# Fitting a minibinder to a Xenorhabdus DUF596 protein

How does a small protein cover oily side chains while also accommodating the charged groups beside them? The target, a DUF596 domain-containing protein from Xenorhabdus, poses this problem with a site where leucine-bearing helices meet acidic loops.

Target sequence: MLFSESQYKLFLEGLEGCSPSLVWAAMEAKSFGKPDFSYKDKQDYFLEFLELLLKNGRIKLAKHGEFLAGTIDEQLTRFRVAFPETEEELYDGLWFVFEECPGGIVWILESGELYWT

Starting 71-residue minibinder: LTDEERRLRVPAIITRRSADGYDPRRDPGVRRLARFWHADGVEATEITAEVVRVDPDAVHFRVTFDFELIQ

Predicted starting complex, target first:
Amino acid sequence: MLFSESQYKLFLEGLEGCSPSLVWAAMEAKSFGKPDFSYKDKQDYFLEFLELLLKNGRIKLAKHGEFLAGTIDEQLTRFRVAFPETEEELYDGLWFVFEECPGGIVWILESGELYWT
Amino acid sequence: LTDEERRLRVPAIITRRSADGYDPRRDPGVRRLARFWHADGVEATEITAEVVRVDPDAVHFRVTFDFELIQ
């Protein structure tokens, strides 16, 4: 587990309602105390945070207005495969709106209301 | 740390259906993230925003957080 329970709660509190690009931007080396924080490390932290959010019922992933099919692991594997080779190819996060990105984040608010990013 | 190493620039993309009446620097999500980093021992010194792409049904903004590690 890359996130402790307290780190997860902190990130959830700070990032609820945020777009994938903002969630991605929050995965910074200083937050995790990891030397040599690579693009691969950032992917791992990003995907684990999404996994925790999915498992805890705080989000769903969607593309073209439809929720993604498959298990949580299958959905996250699609992200891992789809990430471009270099961080520069994310164009500061614009990649998350490209067709190559498997899905966007839909937040499930405490009221049960869906917030589409 | 050098002064440059103490400076952190973090870009992110925000997508809206329209730019009408929208200021990314006042966006609640942007402000929450800036406060989140402030609580993590970083002080945001400037938040800038610019349109970087316009699609038929969307406008995409690059928001850049420019801040200094307080340590």

Every structure and binding effect here is computed rather than measured. Each trial makes one substitution in the best design so far and is judged against that design, which changes only when a substitution is carried forward.

## Proline 11 to glutamate

Pro11, on the binder's first strand, rests against target Asp92. Which direction does binding move with glutamate there?

Downward, by prediction. The variant cannot be placed reliably, perhaps because the two acidic side chains repel.

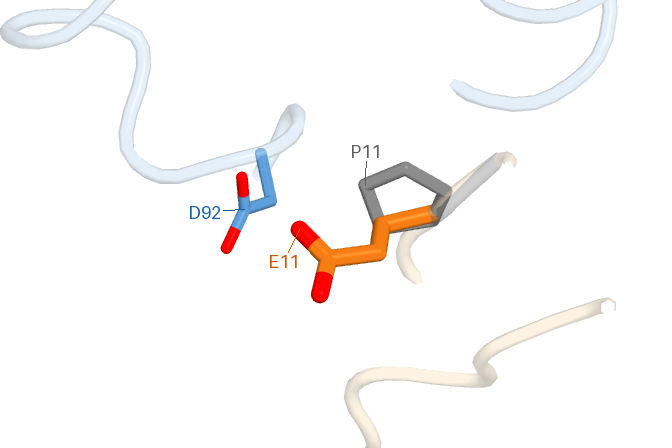
Proline 11 to glutamate beside target Asp92, with the old side chain gray, the new one orange and the target blue. Dashes in these pictures mark polar contacts in a single prediction; a bond that most other predictions lack is treated as absent in the text.

## Proline 11 to tyrosine

Would tyrosine, replacing that same proline against target Asp92, tighten or loosen the grip?

Tighten it, the prediction says, and tyrosine is carried forward. It still meets Asp92, plausibly offering more surface without negative charge. Elsewhere, binder Arg32 gains target Cys18, while binder Phe36 leaves target Leu10.

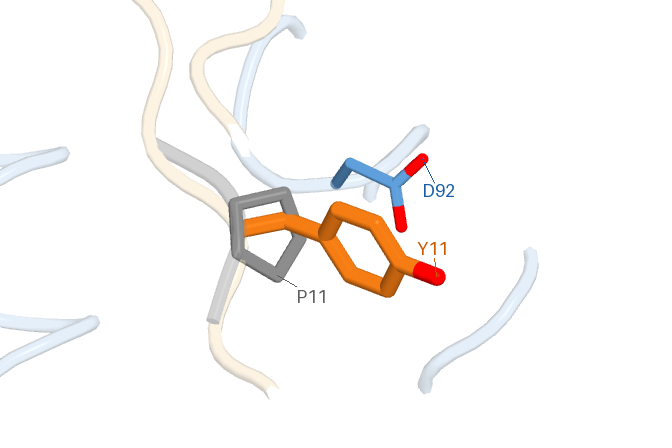
Proline 11 to tyrosine beside target Asp92.

## Isoleucine 13 to proline

First-strand Ile13 lies along target Asp92, Gly93 and Leu94, and its backbone hydrogen-bonds to target Ser21. Should I prioritize proline here when choosing binders to make?

No; predicted binding falls sharply, leaving no dependable pose. Proline lacks a backbone NH and fits strands poorly, so it may disrupt that hydrogen bond.

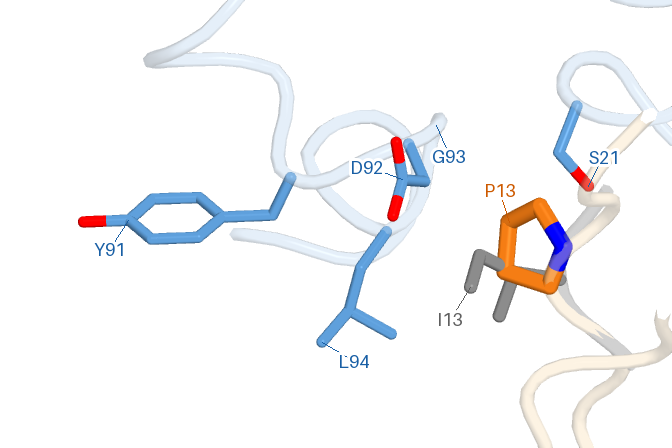
Isoleucine 13 to proline near target Ser21, Asp92 and Leu94.

## Arginine 53 to lysine

Arg53, on the binder's second strand, leans on target Leu94 and Phe98. Which way does binding move with lysine?

Downward, as computed. Lysine keeps the charge and the same neighbors, so the contacts do not explain the loss.

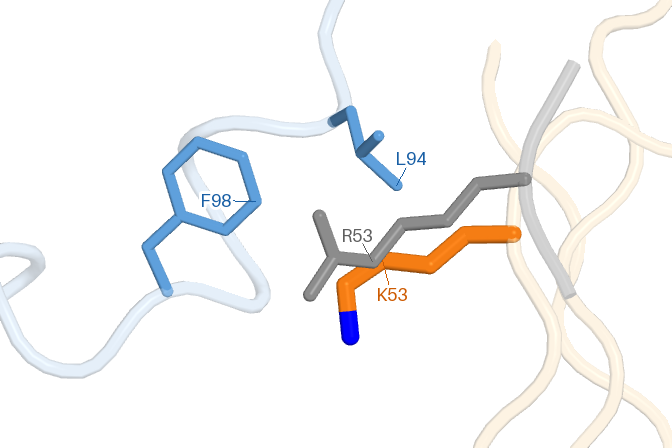
Arginine 53 to lysine beside target Leu94 and Phe98.

## Alanine 12 to tyrosine

First-strand Ala12 sits against target Leu22. Would tyrosine tighten or loosen the grip?

Loosen it greatly, by prediction. Tyrosine still touches Leu22, but binder Ile14 loses that residue and binder Val10 loses target Ala25. The bulky ring probably props the strand away.

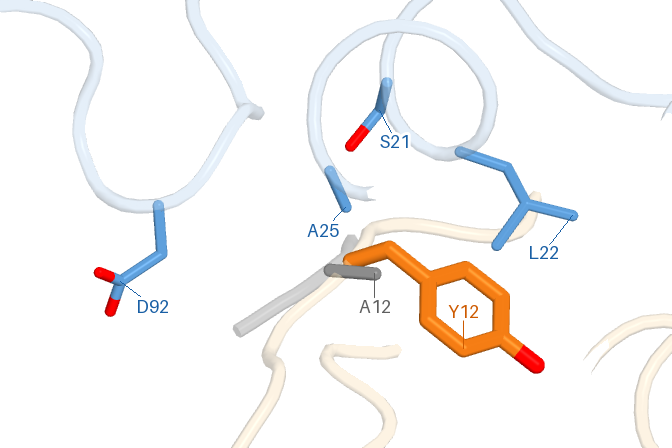
Alanine 12 to tyrosine near target Leu22 and Ala25.

## Arginine 62 to histidine

Arg62, on the binder's third strand, lies against target Asp92 and forms a salt bridge with it. Should I prioritize histidine?

No; computed binding drops steeply, and no trustworthy pose emerges. Shorter and mostly neutral, histidine is unlikely to sustain the bridge.

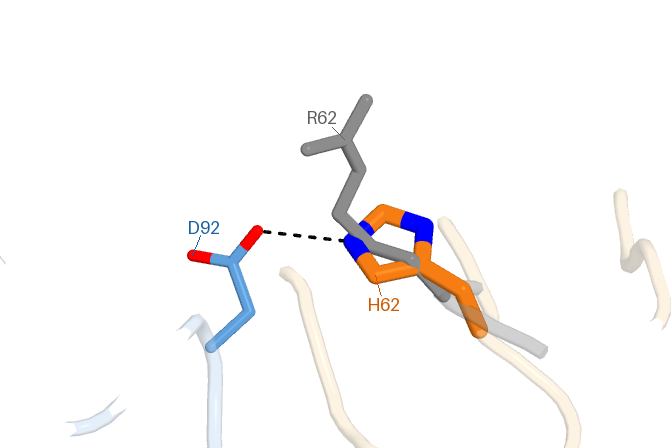
Arginine 62 to histidine beside target Asp92.

## Alanine 12 to asparagine

Which direction does binding move when asparagine replaces binder Ala12 against target Leu22?

Far downward in the prediction, with the binder's placement uncertain. The amide may be both too large and too polar for this spot.

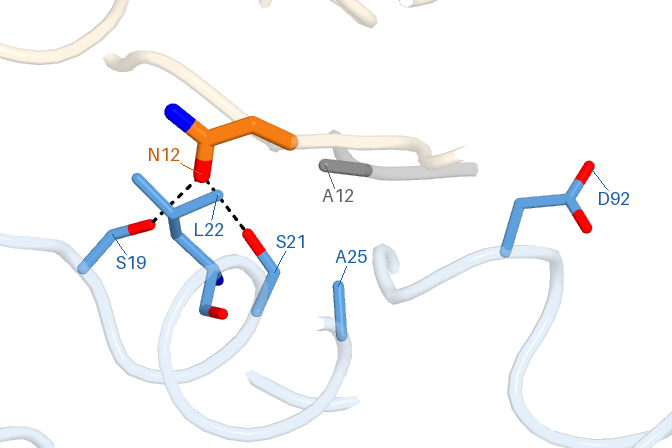
Alanine 12 to asparagine near target Ser21, Leu22 and Ala25.

## Leucine 33 to arginine

Leu33, on the binder's helix, nestles against target Leu22 and Ala26. Would arginine tighten or loosen the grip?

Loosen it severely, as modelled, and no reliable pose remains. Burying a charge against these nonpolar residues is probably costly.

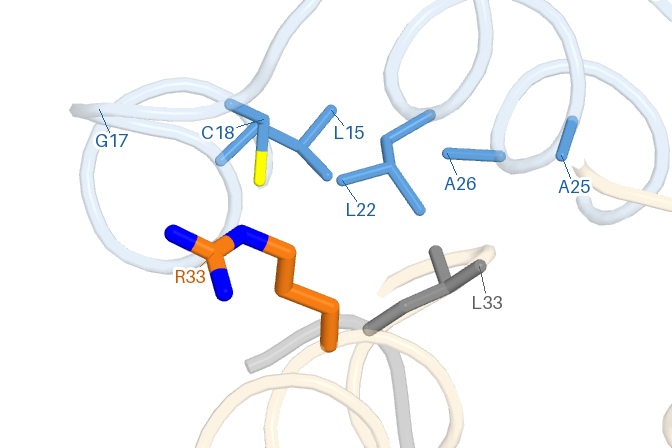
Leucine 33 to arginine, overlaid on the earlier design's pose near target Leu22 and Ala26.

## Alanine 12 to serine

Serine adds just a hydroxyl where binder Ala12 meets target Leu22. Does it deserve priority?

No; predicted binding falls. Serine stays against Leu22 and hydrogen-bonds to its backbone and to target Ser21. Binder Arg32 trades target Cys18 for a hydrogen bond to the target's Glu13 backbone, and binder Phe36 trades target Ala26 for Leu10. The new bonds may not repay the cost of stripping water from the hydroxyl.

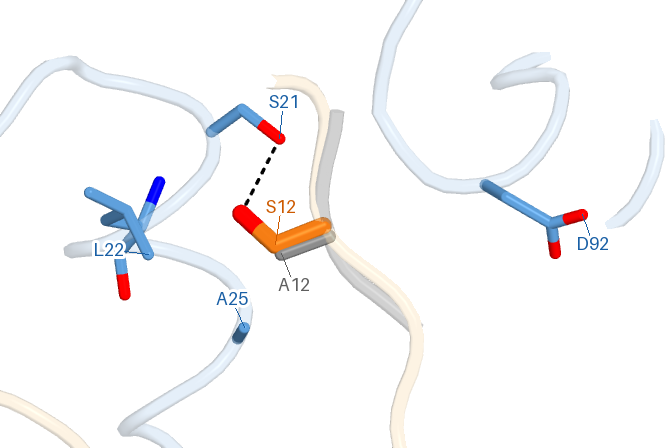
Alanine 12 to serine beside target Ser21 and Leu22.

## Arginine 62 to isoleucine

Where does binding go when isoleucine replaces binder Arg62, the salt-bridge partner of target Asp92?

Downward, by computation. Isoleucine touches Asp92 but cannot pair with its charge, a loss that seems to outweigh a new hydrogen bond from binder Asp40 to target Ser31.

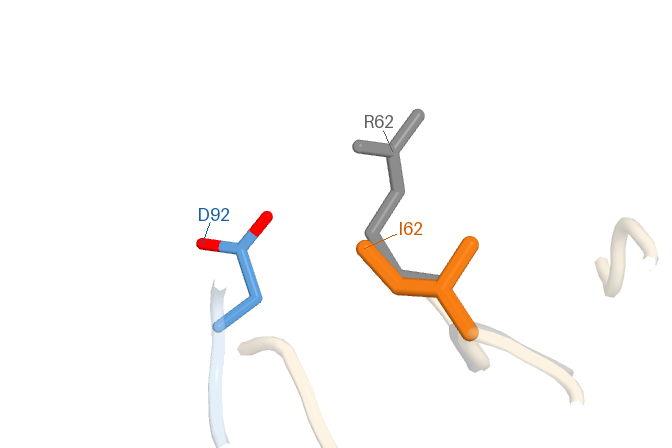
Arginine 62 to isoleucine beside target Asp92.

## Isoleucine 13 to arginine

Binder Ile13 bonds through its backbone to target Ser21 and covers target Asp92 through Leu94. Would arginine tighten or loosen the grip?

Loosen it greatly, the prediction says, yielding no credible pose. Despite the nearby acid, this position seems to need compact, nonpolar packing.

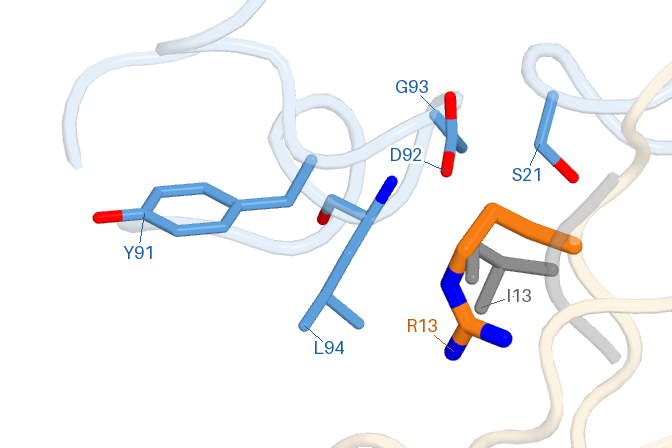
Isoleucine 13 to arginine near target Ser21, Asp92 and Leu94.

## Phenylalanine 36 to tyrosine

Phe36, on the binder's helix, contacts target Phe11, Leu15, Ala26 and Ala29. Should I prioritize tyrosine?

No; binding is expected to fall. The ring keeps Phe11 and Ala29 and gains target Leu10 but leaves Leu15 and Ala26, while binder Arg32 loses target Cys18. The hydroxyl may unseat the ring from this oily patch.

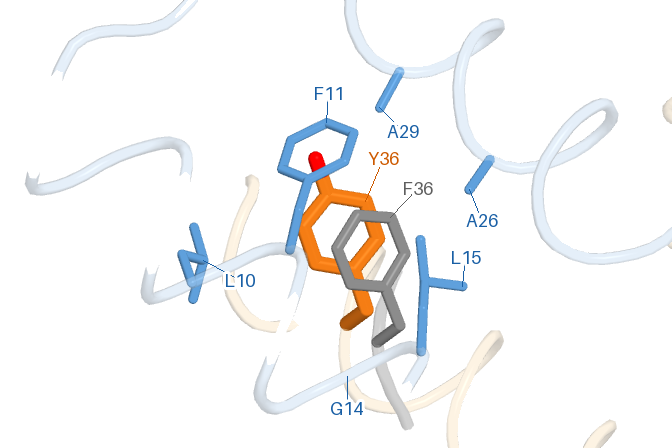
Phenylalanine 36 to tyrosine among target Leu10, Phe11, Leu15 and Ala26.

## Valine 42 to tryptophan

Val42, on the binder's second strand, touches target Phe32. Which direction does binding move with tryptophan?

Strongly upward, by prediction, and the substitution is carried forward. Tryptophan lies against target Lys30 instead, which binder Leu8 now also reaches. The broad ring likely suits the long hydrocarbon stem of lysine.

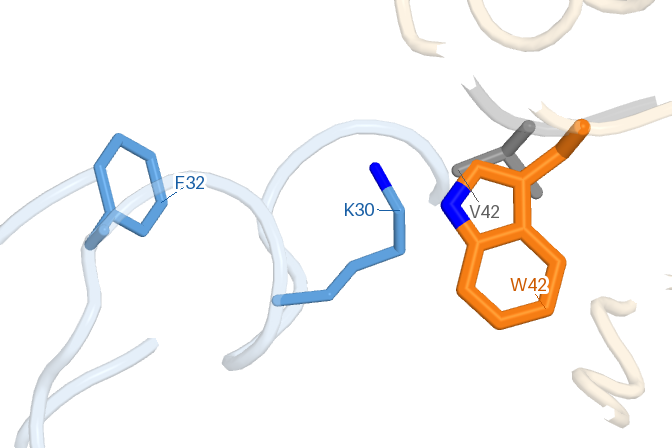
Valine 42 to tryptophan near target Lys30 and Phe32.

## Histidine 60 to tryptophan

His60, on the binder's third strand, meets target Leu94 and Val97. Would tryptophan tighten or loosen the grip?

Loosen it sharply, as computed. The neighbors are unchanged and offer no explanation, though the larger ring might be cramped.

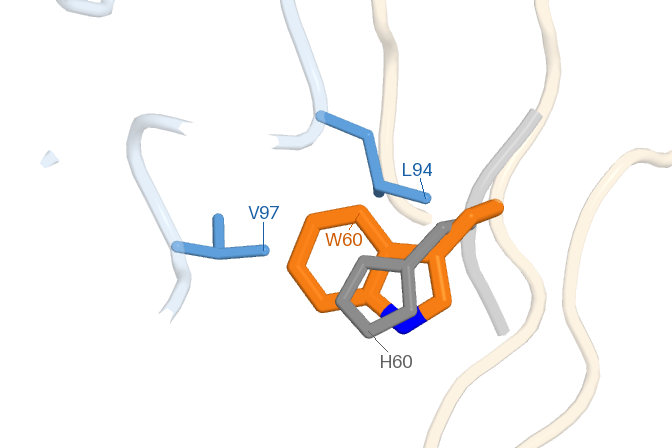
Histidine 60 to tryptophan beside target Leu94 and Val97.

## Alanine 12 to arginine

Should I prioritize arginine in place of binder Ala12, which rests on target Leu22?

No; predicted binding plunges, without a convincing pose. As with the other substitutions here, the likely lesson is that a methyl group suits the space better than anything larger or more polar.

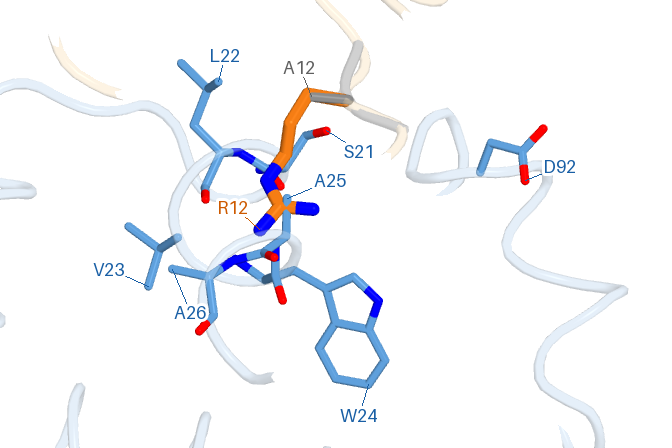
Alanine 12 to arginine, overlaid on the earlier design's pose near target Ser21, Leu22 and Ala25.

## Phenylalanine 36 to arginine

In the best design so far, Phe36 touches target Phe11, Leu15 and Ala26. Which way does binding move with arginine?

Far downward, as modelled. Arginine only grazes target Leu10 and Phe11, suggesting that a flexible, charged chain cannot replace the ring's hydrophobic packing.

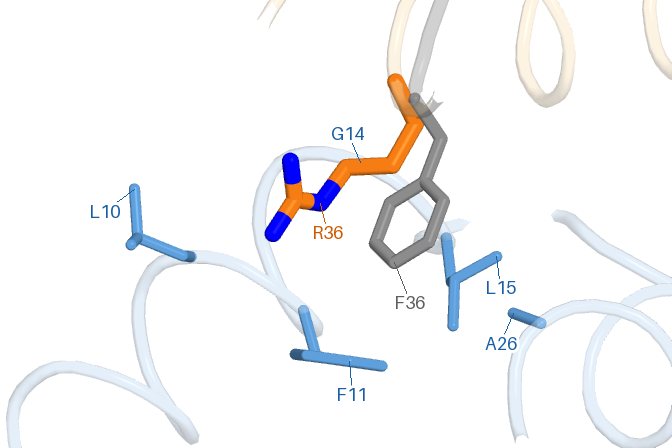
Phenylalanine 36 to arginine among target Leu10, Phe11, Leu15 and Ala26.

## Glycine 29 to methionine

Gly29, on the binder's helix, just brushes target Leu22. Would methionine tighten or loosen the grip?

Neither, likely; predicted binding is about level, so glycine stays. Methionine reaches target Cys18, and binder Glu5 gains a backbone hydrogen bond to target Lys30. However, binder Leu33 loses target Leu22 and Ala26, so the changes may cancel.

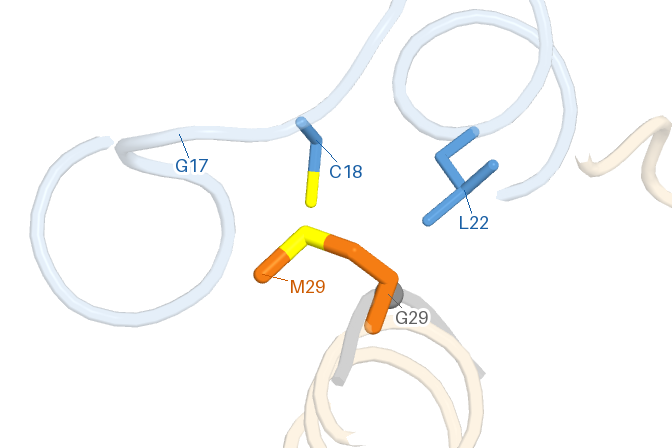
Glycine 29 to methionine near target Gly17, Cys18 and Leu22.

## Arginine 62 to methionine

Is methionine worth prioritizing where binder Arg62 pairs with target Asp92?

No; computed binding falls a long way. Methionine touches Asp92 without a salt bridge. Binder Ile13 shifts its packing from target Asp92 to Ser21, and binder Val52 meets target Leu94. Lost charge plausibly hurts every replacement here, though the contacts do not settle why isoleucine costs less.

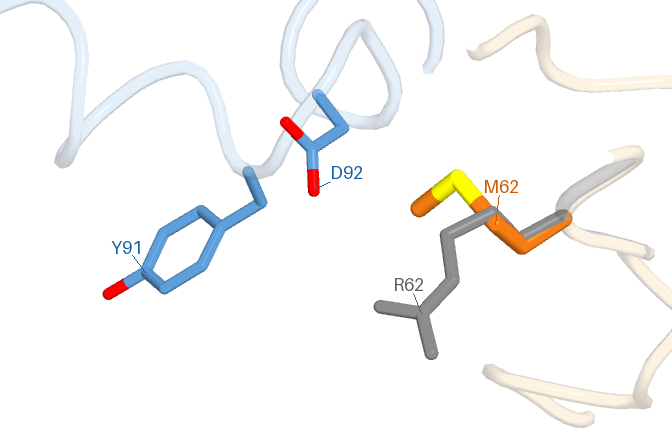
Arginine 62 to methionine beside target Tyr91 and Asp92.

## Aspartate 40 to leucine

Asp40, on the binder's helix, only skims target Lys30 and Ser31. Which direction does binding move with leucine?

Upward, by prediction, and leucine is carried forward. It settles against target Leu10 and Ser31, probably extending the helix's nonpolar face. Binder Trp37 also gains Ser31, while binder Leu33 trades target Ala26 for Ala25.

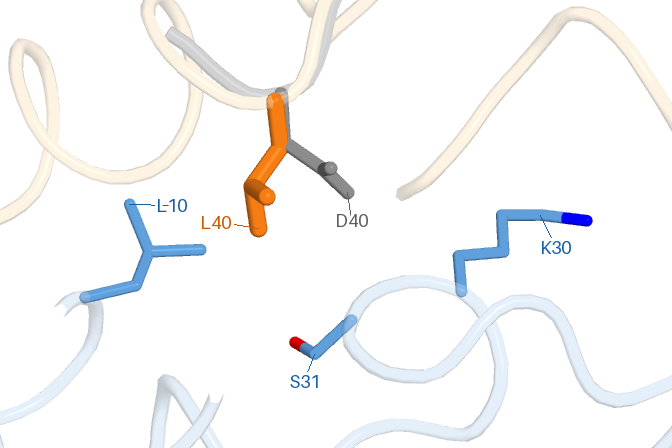
Aspartate 40 to leucine near target Leu10, Lys30 and Ser31.

## Which design ranks best overall?

It combines proline 11 to tyrosine, valine 42 to tryptophan and aspartate 40 to leucine. Its predicted binding is far better than the starting design's, and its interface is modelled with confidence.

Final sequence: LTDEERRLRVYAIITRRSADGYDPRRDPGVRRLARFWHALGWEATEITAEVVRVDPDAVHFRVTFDFELIQ

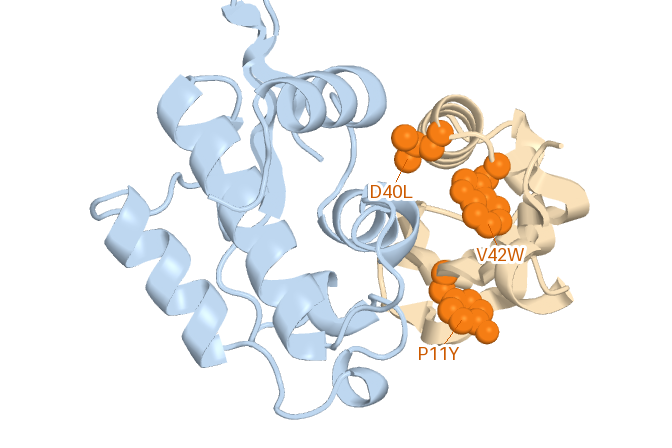
The whole final complex, with the target pale blue, the binder pale orange and side chains that differ from the start as orange spheres.

## What does this target want from a binder?

On the binder's first strand, the predictions favor tyrosine at 11 against target Asp92, a small alanine at 12 against target Leu22, and isoleucine at 13, with its backbone bonded to target Ser21. On the helix they favor a hydrophobic face of Leu33, Phe36 and Leu40, alongside Trp37, which contacts the target but is never varied. On the other strands they favor the broad ring of Trp42 against target Lys30, Arg53 and His60 around target Leu94, and positively charged Arg62 paired with target Asp92.

Among binder positions, the predictions argue against an acid at 11, anything larger than alanine at 12, proline or arginine at 13, charge at 33 or 36, a hydroxyl at 36, and neutral residues at 62. Lysine at 53 and tryptophan at 60 add a caution: a substitution can keep the same neighbors and still lower predicted binding.